# An antibody meets an XRE family regulator, side chain by side chain

The starting design is an antibody Fv that sits across a short loop and the flanking helices of its target, an XRE family transcriptional regulator from Eubacteriales.

Target: MDIGTRISYFRNAKQYSVNRLATLAGISQSYLRDVELGKKNPTVEVLSYICDALDLSLRDFFDDKLESRFCQDPLLARIYRMSPEQRNALLQFLNSMEH

Starting design: VH: EVQLVESGGGLVQPGGSLRLSCAASGFTFSKYHMSWVRQAPGKGLEWVSLISDEGDVTYYADSVKGRFTISRDNSKNTLYLQMNSLRAEDTAVYYCARGFDPEDFSTPGVWGQGTLVTVSS VL: DIQMTQSPSSLSASVGDRVTITCQASQDIYNDLNWYQQKPGKAPKLLIYDADKLQTGVPSRFSGSGSGTDFTFTISSLQPEDIATYYCQQVLIRNYTFGQGTKVEIK

Numbering runs sequentially along each chain, without an antibody scheme. Every structure and binding verdict here comes from computational prediction, not measurement.

At the center, light-chain Leu92 and Arg94 form backbone-to-backbone hydrogen bonds with target Ser28 and Gly26, respectively. Light-chain Asp32 also bonds to that serine, while light-chain Tyr96 and heavy-chain Tyr59 bond to the glycine's backbone. On one flank, heavy-chain Asp56 makes a salt bridge with target Arg20. On the other, light-chain Ile93 and Arg94 rest against target Tyr49.

Each mutant is compared with the parent, the best design so far.

## The Arg20 flank and the Ser28 contacts

If we make heavy-chain D56T and light-chain D32E, do we lose affinity?

Result: Yes, predicted affinity falls. The longer light-chain Glu32 keeps the bond to target Ser28 and also reaches Ser30, Tyr31 and Lys40. Heavy-chain Thr56, however, gives up the salt bridge to target Arg20, which pairs with heavy-chain Glu54 instead. That substitute may not repay the loss.

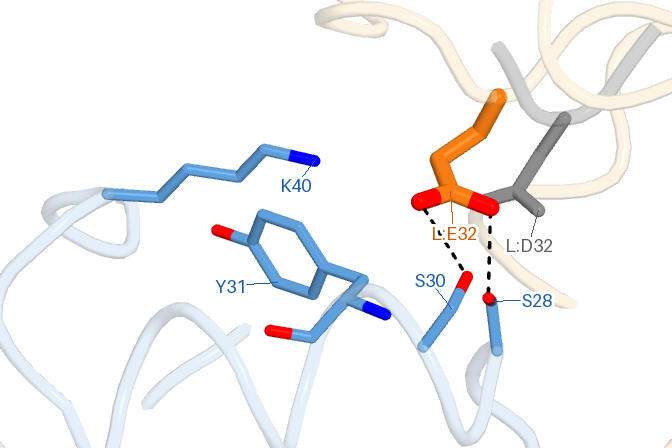
Light-chain D32E, with the old side chain gray, the new one orange, and target Ser28, Ser30, Tyr31 and Lys40 blue. In every panel, a dashed line is a polar contact in that particular model; the description keeps to bonds found in a majority of the models.

Is the mutant with light-chain D32Y and L92R a stronger or weaker binder than the parent?

Result: Much weaker, as predicted, with no reliable placement on the target. In the parent, both positions bond to target Ser28, and the leucine lies against target Tyr31. Two bulkier side chains may crowd this spot.

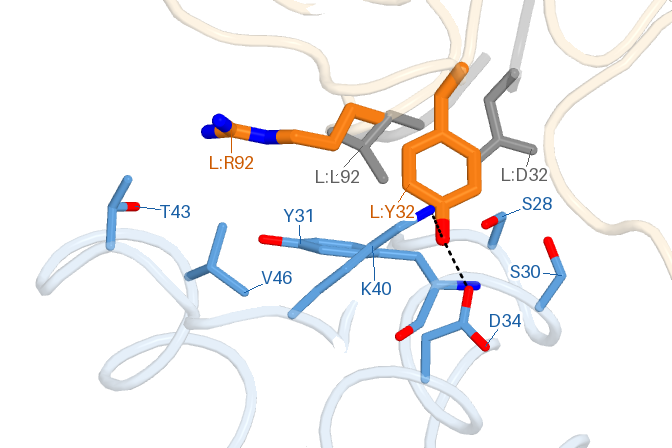
Light-chain D32Y and L92R near target Ser28, Ser30, Tyr31 and Lys40.

Do heavy-chain S52K and D56Q strengthen or weaken the complex?

Result: They greatly weaken the modelled complex, leaving its geometry uncertain. Heavy-chain Ser52 only grazes target Thr23 in the parent. Putting lysine there while neutralizing heavy-chain Asp56 plausibly makes the loop too positive for target Arg20.

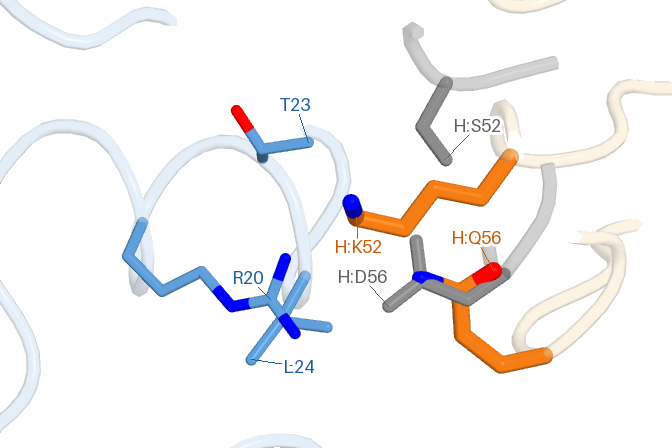
Heavy-chain S52K and D56Q beside target Arg20, Thr23 and Leu24.

## CDR-H3 and the Thr23 helix

If we make heavy-chain F105L and S106G, do we lose affinity?

Result: No, we gain predicted affinity, and this mutant becomes the parent. Heavy-chain Leu105 covers target Thr23 and Gly26 as phenylalanine does, and position 106 has no lasting contact either way. The additions lie elsewhere: heavy-chain Glu103 engages target Asn19, and heavy-chain Tyr59 bonds to the backbone of target Thr23. A smaller side chain and a flexible glycine may together let the loop settle closer.

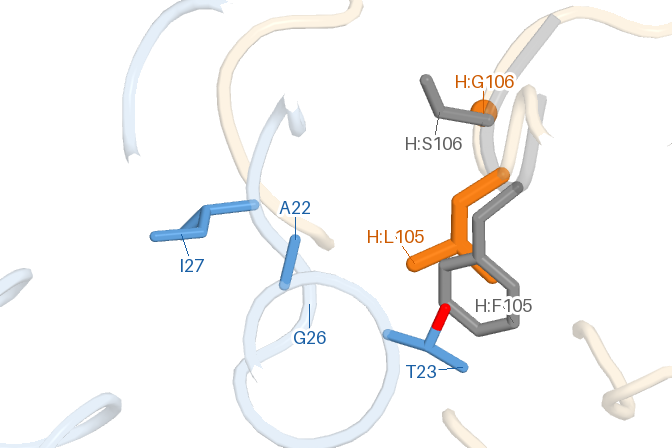
Heavy-chain F105L and S106G with target Ala22, Thr23, Gly26 and Ile27.

## CDR-L3 and the loops on either side

Is the mutant with heavy-chain D56P and light-chain R94M a stronger or weaker binder than the parent?

Result: Far weaker by prediction, with no dependable binding mode. Proline cannot form the salt bridge to target Arg20, and it restricts the backbone. Methionine replaces an arginine that lies against target Gly26 and Tyr49. Either change could be responsible.

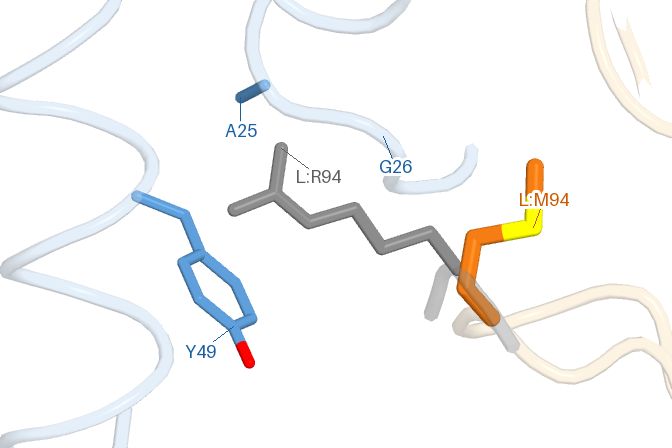
Light-chain R94M beside target Ala25, Gly26 and Tyr49.

Do light-chain Y30F, L92I and I93S strengthen or weaken the complex?

Result: They sharply weaken the predicted complex. Light-chain Phe30 and Ile92 preserve their predecessors' contacts. Ser93 on that chain still touches target Ile27, but lacks isoleucine's reach to target Glu45 and Tyr49. Lost nonpolar bulk at this position is the likeliest cause.

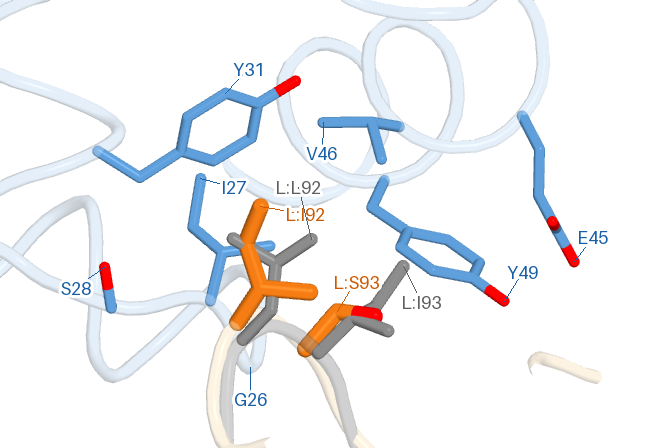
Light-chain L92I and I93S among target Ile27, Ser28, Tyr31, Glu45 and Tyr49.

If we make light-chain D32G and L92K, do we lose affinity?

Result: Yes, computed affinity drops. Light-chain Lys92 retains both the backbone bond to target Ser28 and the contact with target Tyr31. Glycine has no side chain to replace the aspartate's bond to that serine, which may explain the decline.

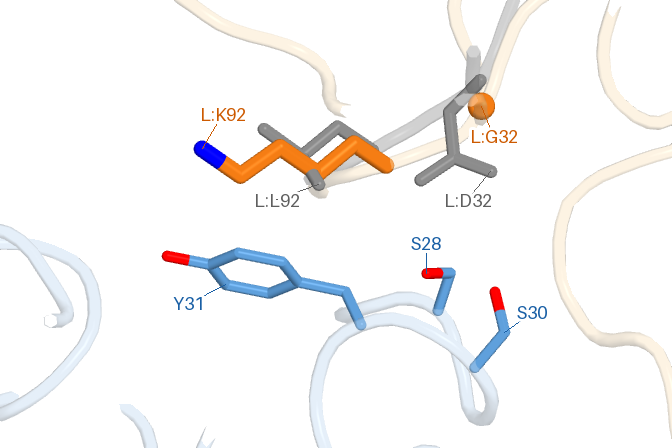
Light-chain L92K and D32G facing target Ser28, Ser30 and Tyr31.

Is the mutant with heavy-chain S52Q and D56L plus light-chain R94I a stronger or weaker binder than the parent?

Result: It is expected to be much weaker, and it cannot be placed with confidence. Leucine offers target Arg20 no opposite charge, and branched isoleucine may fit against target Tyr49 less well than a long arginine. The glutamine's role near target Thr23 is unclear.

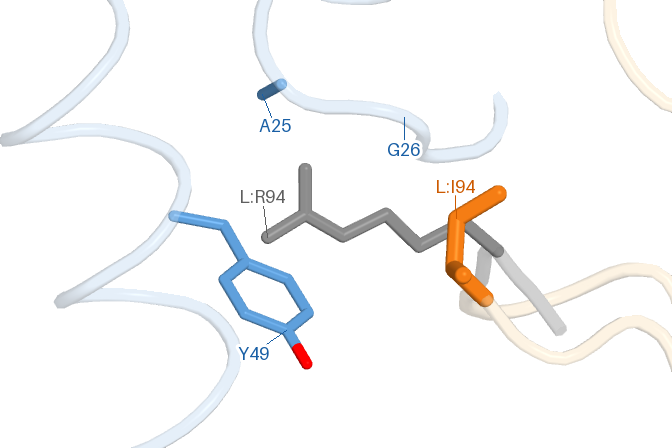
Light-chain R94I, with the mutant laid onto the parent's pose, near target Ala25, Gly26 and Tyr49.

Do heavy-chain D56Q and light-chain R94Q strengthen or weaken the complex?

Result: They weaken it severely in the prediction, and no trustworthy arrangement emerges. Glutamine keeps both sites polar but removes their charges. This suggests that polarity alone is insufficient opposite target Arg20, Tyr49 or both.

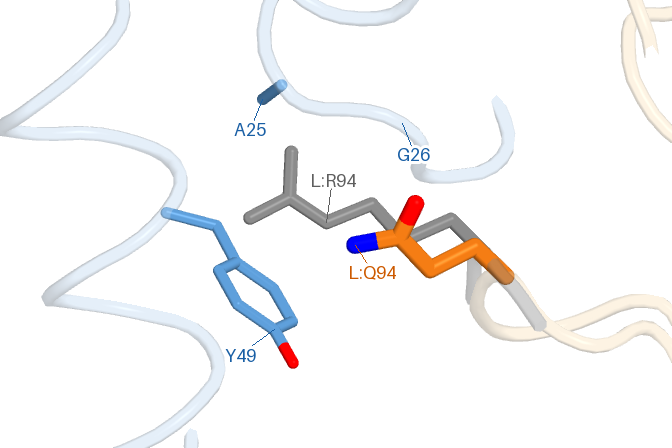
Light-chain R94Q next to target Ala25, Gly26 and Tyr49.

## Around the target's Gly26 loop

If we make heavy-chain Y59T and L105F, do we lose affinity?

Result: Yes, predicted affinity falls steeply. Heavy-chain Tyr59 bonds to the backbone of target Thr23, Leu24 and Gly26, whereas the short threonine hardly reaches the target. The restored heavy-chain Phe105 touches target Thr23 but not Gly26, and heavy-chain Glu103 loses contacts with target Asn19 and Gln29. Helix ends expose backbone groups that a tyrosine hydroxyl can satisfy, so its removal probably matters, though the reversion may also contribute.

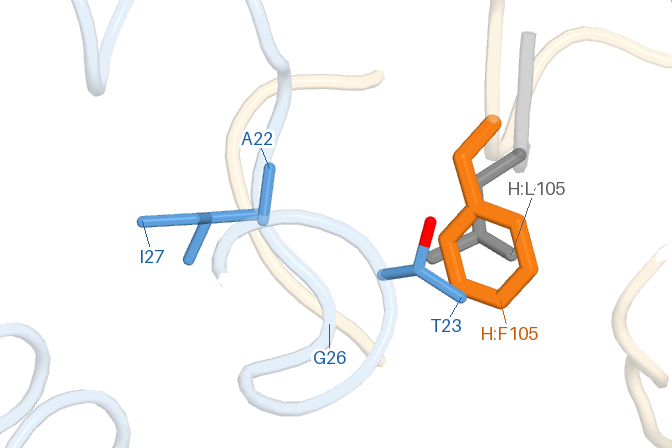
Heavy-chain L105F with target Ala22, Thr23, Gly26 and Ile27.

Is the mutant with heavy-chain H33F and light-chain Y96T a stronger or weaker binder than the parent?

Result: Weaker, as modelled. Heavy-chain Phe33 meets target Thr23 more fully than histidine, but light-chain Thr96 loses the bond to target Gly26. Heavy-chain Leu105 shifts from target Thr23 toward Ile27 and Ser28, and heavy-chain Glu103 loosens its hold on target Asn19 and Gln29. The edits seem to disturb CDR-H3 indirectly.

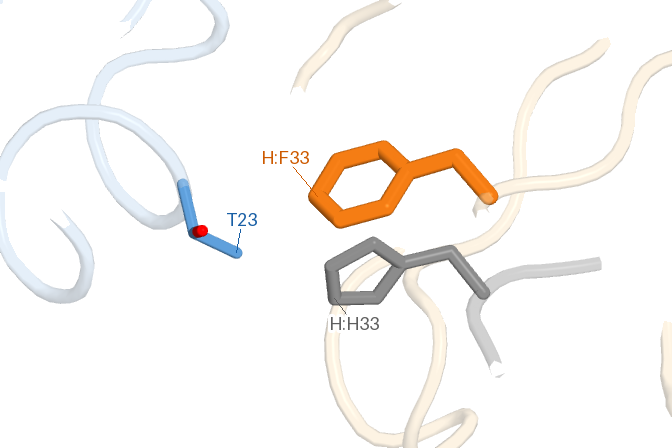
Heavy-chain H33F beside target Thr23.

Do light-chain D32E, L92I and Y96F strengthen or weaken the complex?

Result: They strengthen the predicted complex, and all three pass into the new parent. Light-chain Glu32 bonds to target Ser30 as well as Ser28, while the isoleucine keeps leucine's contacts. Light-chain Phe96 gives up the bond to target Gly26, so that bond appears dispensable here.

Glutamate's extra reach is a plausible source of the gain, although no mutant isolates it. D32E and L92I each appear earlier in a losing mutant, which shows how much an edit's companions matter.

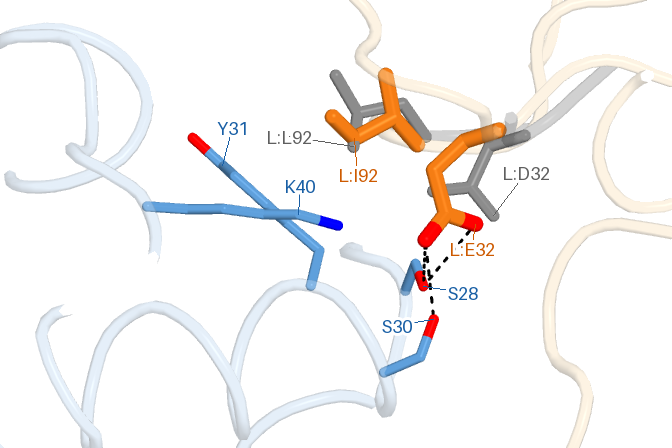
Light-chain L92I and D32E with target Ser28, Ser30, Tyr31 and Lys40.

If we make heavy-chain Y59I with light-chain N31G and R94E, do we lose affinity?

Result: Yes, expected affinity drops a long way, and the binding geometry becomes doubtful. Isoleucine lacks the hydroxyl that heavy-chain Tyr59 offers the target backbone, and glutamate reverses the charge beside target Tyr49. Light-chain Asn31 only brushes target Lys40 in the parent, making it a less likely culprit.

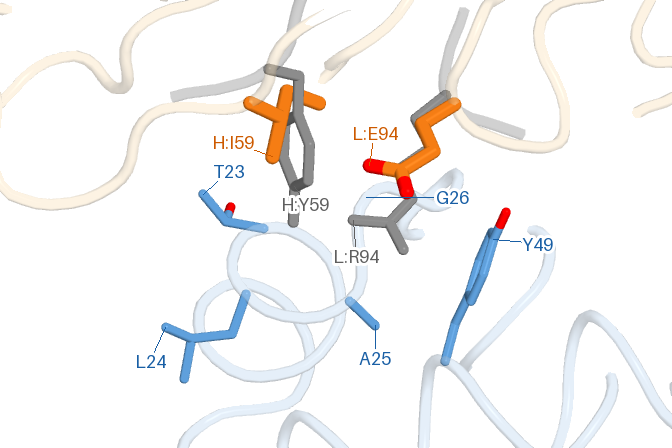
Light-chain R94E and heavy-chain Y59I around target Thr23, Leu24, Gly26 and Tyr49.

## Across the face from Asn19 to Gln29

Is the mutant with heavy-chain D56W, Y59S and E103R a stronger or weaker binder than the parent?

Result: Far weaker, as computed. Tryptophan leans on target Arg20 without a salt bridge, serine loses the tyrosine's bonds to the target backbone, and arginine only skims target Asn19 and Gln29. Light-chain Ile93 also leaves target Tyr49. With so much changing, no single edit can take the blame.

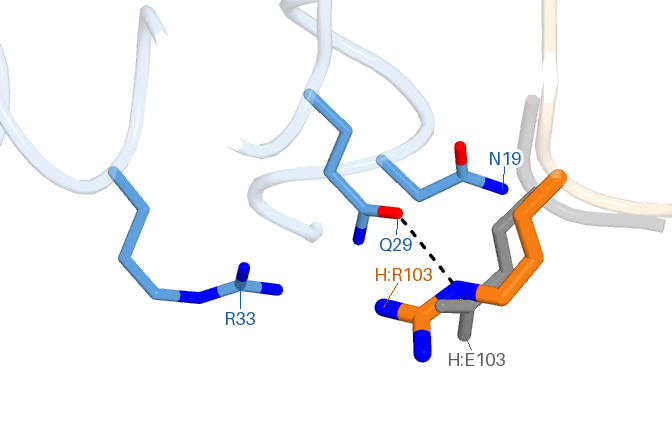
Heavy-chain E103R near target Asn19, Gln29 and Arg33.

Do heavy-chain L105N and light-chain R94N strengthen or weaken the complex?

Result: They greatly weaken the modelled complex. Heavy-chain Asn105 bonds to the backbone of target Ile27 and Gln29, and light-chain Asn31 and Glu32 engage target Lys40. Yet leucine's packing over target Thr23 and Gly26 is gone. Light-chain Asn94 keeps its backbone bond, but neither it nor its neighbor Ile93 rests on target Tyr49. New polar contacts, which must compete with water, apparently fail to compensate.

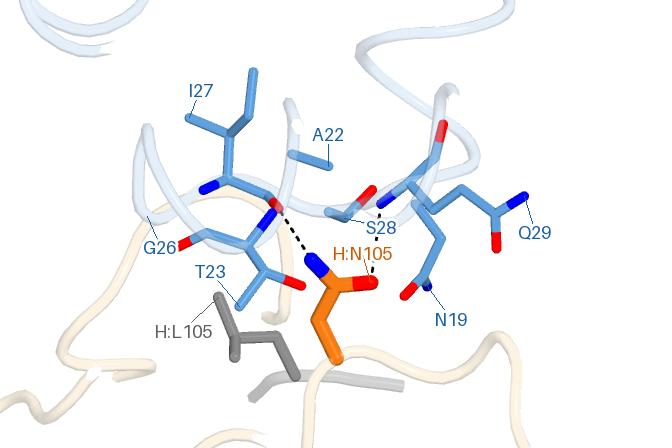
Heavy-chain L105N among target Thr23, Gly26, Ile27, Ser28 and Gln29.

If we make heavy-chain S52N and D56W with light-chain V91W, do we lose affinity?

Result: Yes, the predicted loss is large. Light-chain Trp91 spreads over target Gly26, Ile27 and Ser28, where valine scarcely reaches. Heavy-chain Asn52 stays marginal, and heavy-chain Trp56 forfeits the salt bridge. Heavy-chain Tyr59 also loses its bond to target Thr23, and heavy-chain Leu105 its contact with target Gly26. The added bulk may displace useful neighbors.

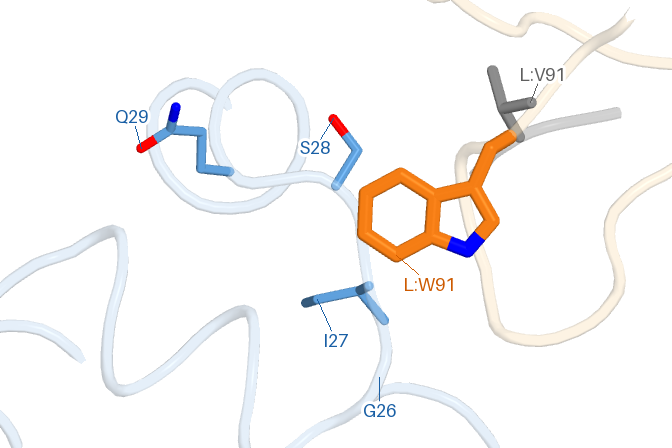
Light-chain V91W beside target Gly26, Ile27, Ser28 and Gln29.

## What this target wants

The best design carries heavy-chain F105L and S106G with light-chain D32E, L92I and Y96F. It is predicted to bind far better than the start, and its interface is modelled with confidence.

Final design: VH: EVQLVESGGGLVQPGGSLRLSCAASGFTFSKYHMSWVRQAPGKGLEWVSLISDEGDVTYYADSVKGRFTISRDNSKNTLYLQMNSLRAEDTAVYYCARGFDPEDLGTPGVWGQGTLVTVSS VL: DIQMTQSPSSLSASVGDRVTITCQASQDIYNELNWYQQKPGKAPKLLIYDADKLQTGVPSRFSGSGSGTDFTFTISSLQPEDIATYYCQQVIIRNFTFGQGTKVEIK

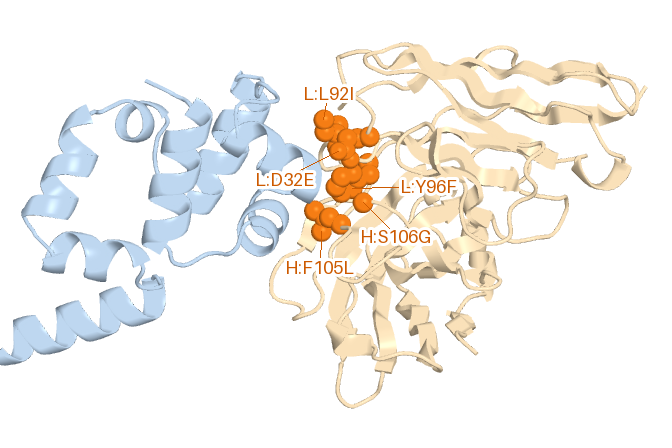
The whole final complex, with the target pale blue, the binder pale orange and side chains that differ from the start as orange spheres.

Because the edits come in groups, preferences at single positions are inferences. On the heavy chain, the predictions favor aspartate at 56 opposite target Arg20, tyrosine at 59 to bond with the helix end, and glutamate at 103 against target Asn19 and Gln29. They also favor leucine at 105 over target Thr23 and Gly26, paired with glycine at 106.

On the light chain, they favor glutamate at 32, long enough to span target Ser28 and Ser30. The backbones of light-chain positions 92 and 94 hold the target loop, with a nonpolar side chain at 92 against target Tyr31, and isoleucine at 93 and arginine at 94 against target Tyr49. An aromatic ring at light-chain 96 appears sufficient without its hydroxyl.

The predictions argue against removing the acid that faces target Arg20, shrinking heavy-chain Tyr59 or light-chain Ile93, replacing light-chain Arg94, and crowding target Ser28 with large rings. They reward added hydrogen bonds when the existing salt bridge and nonpolar packing stay in place.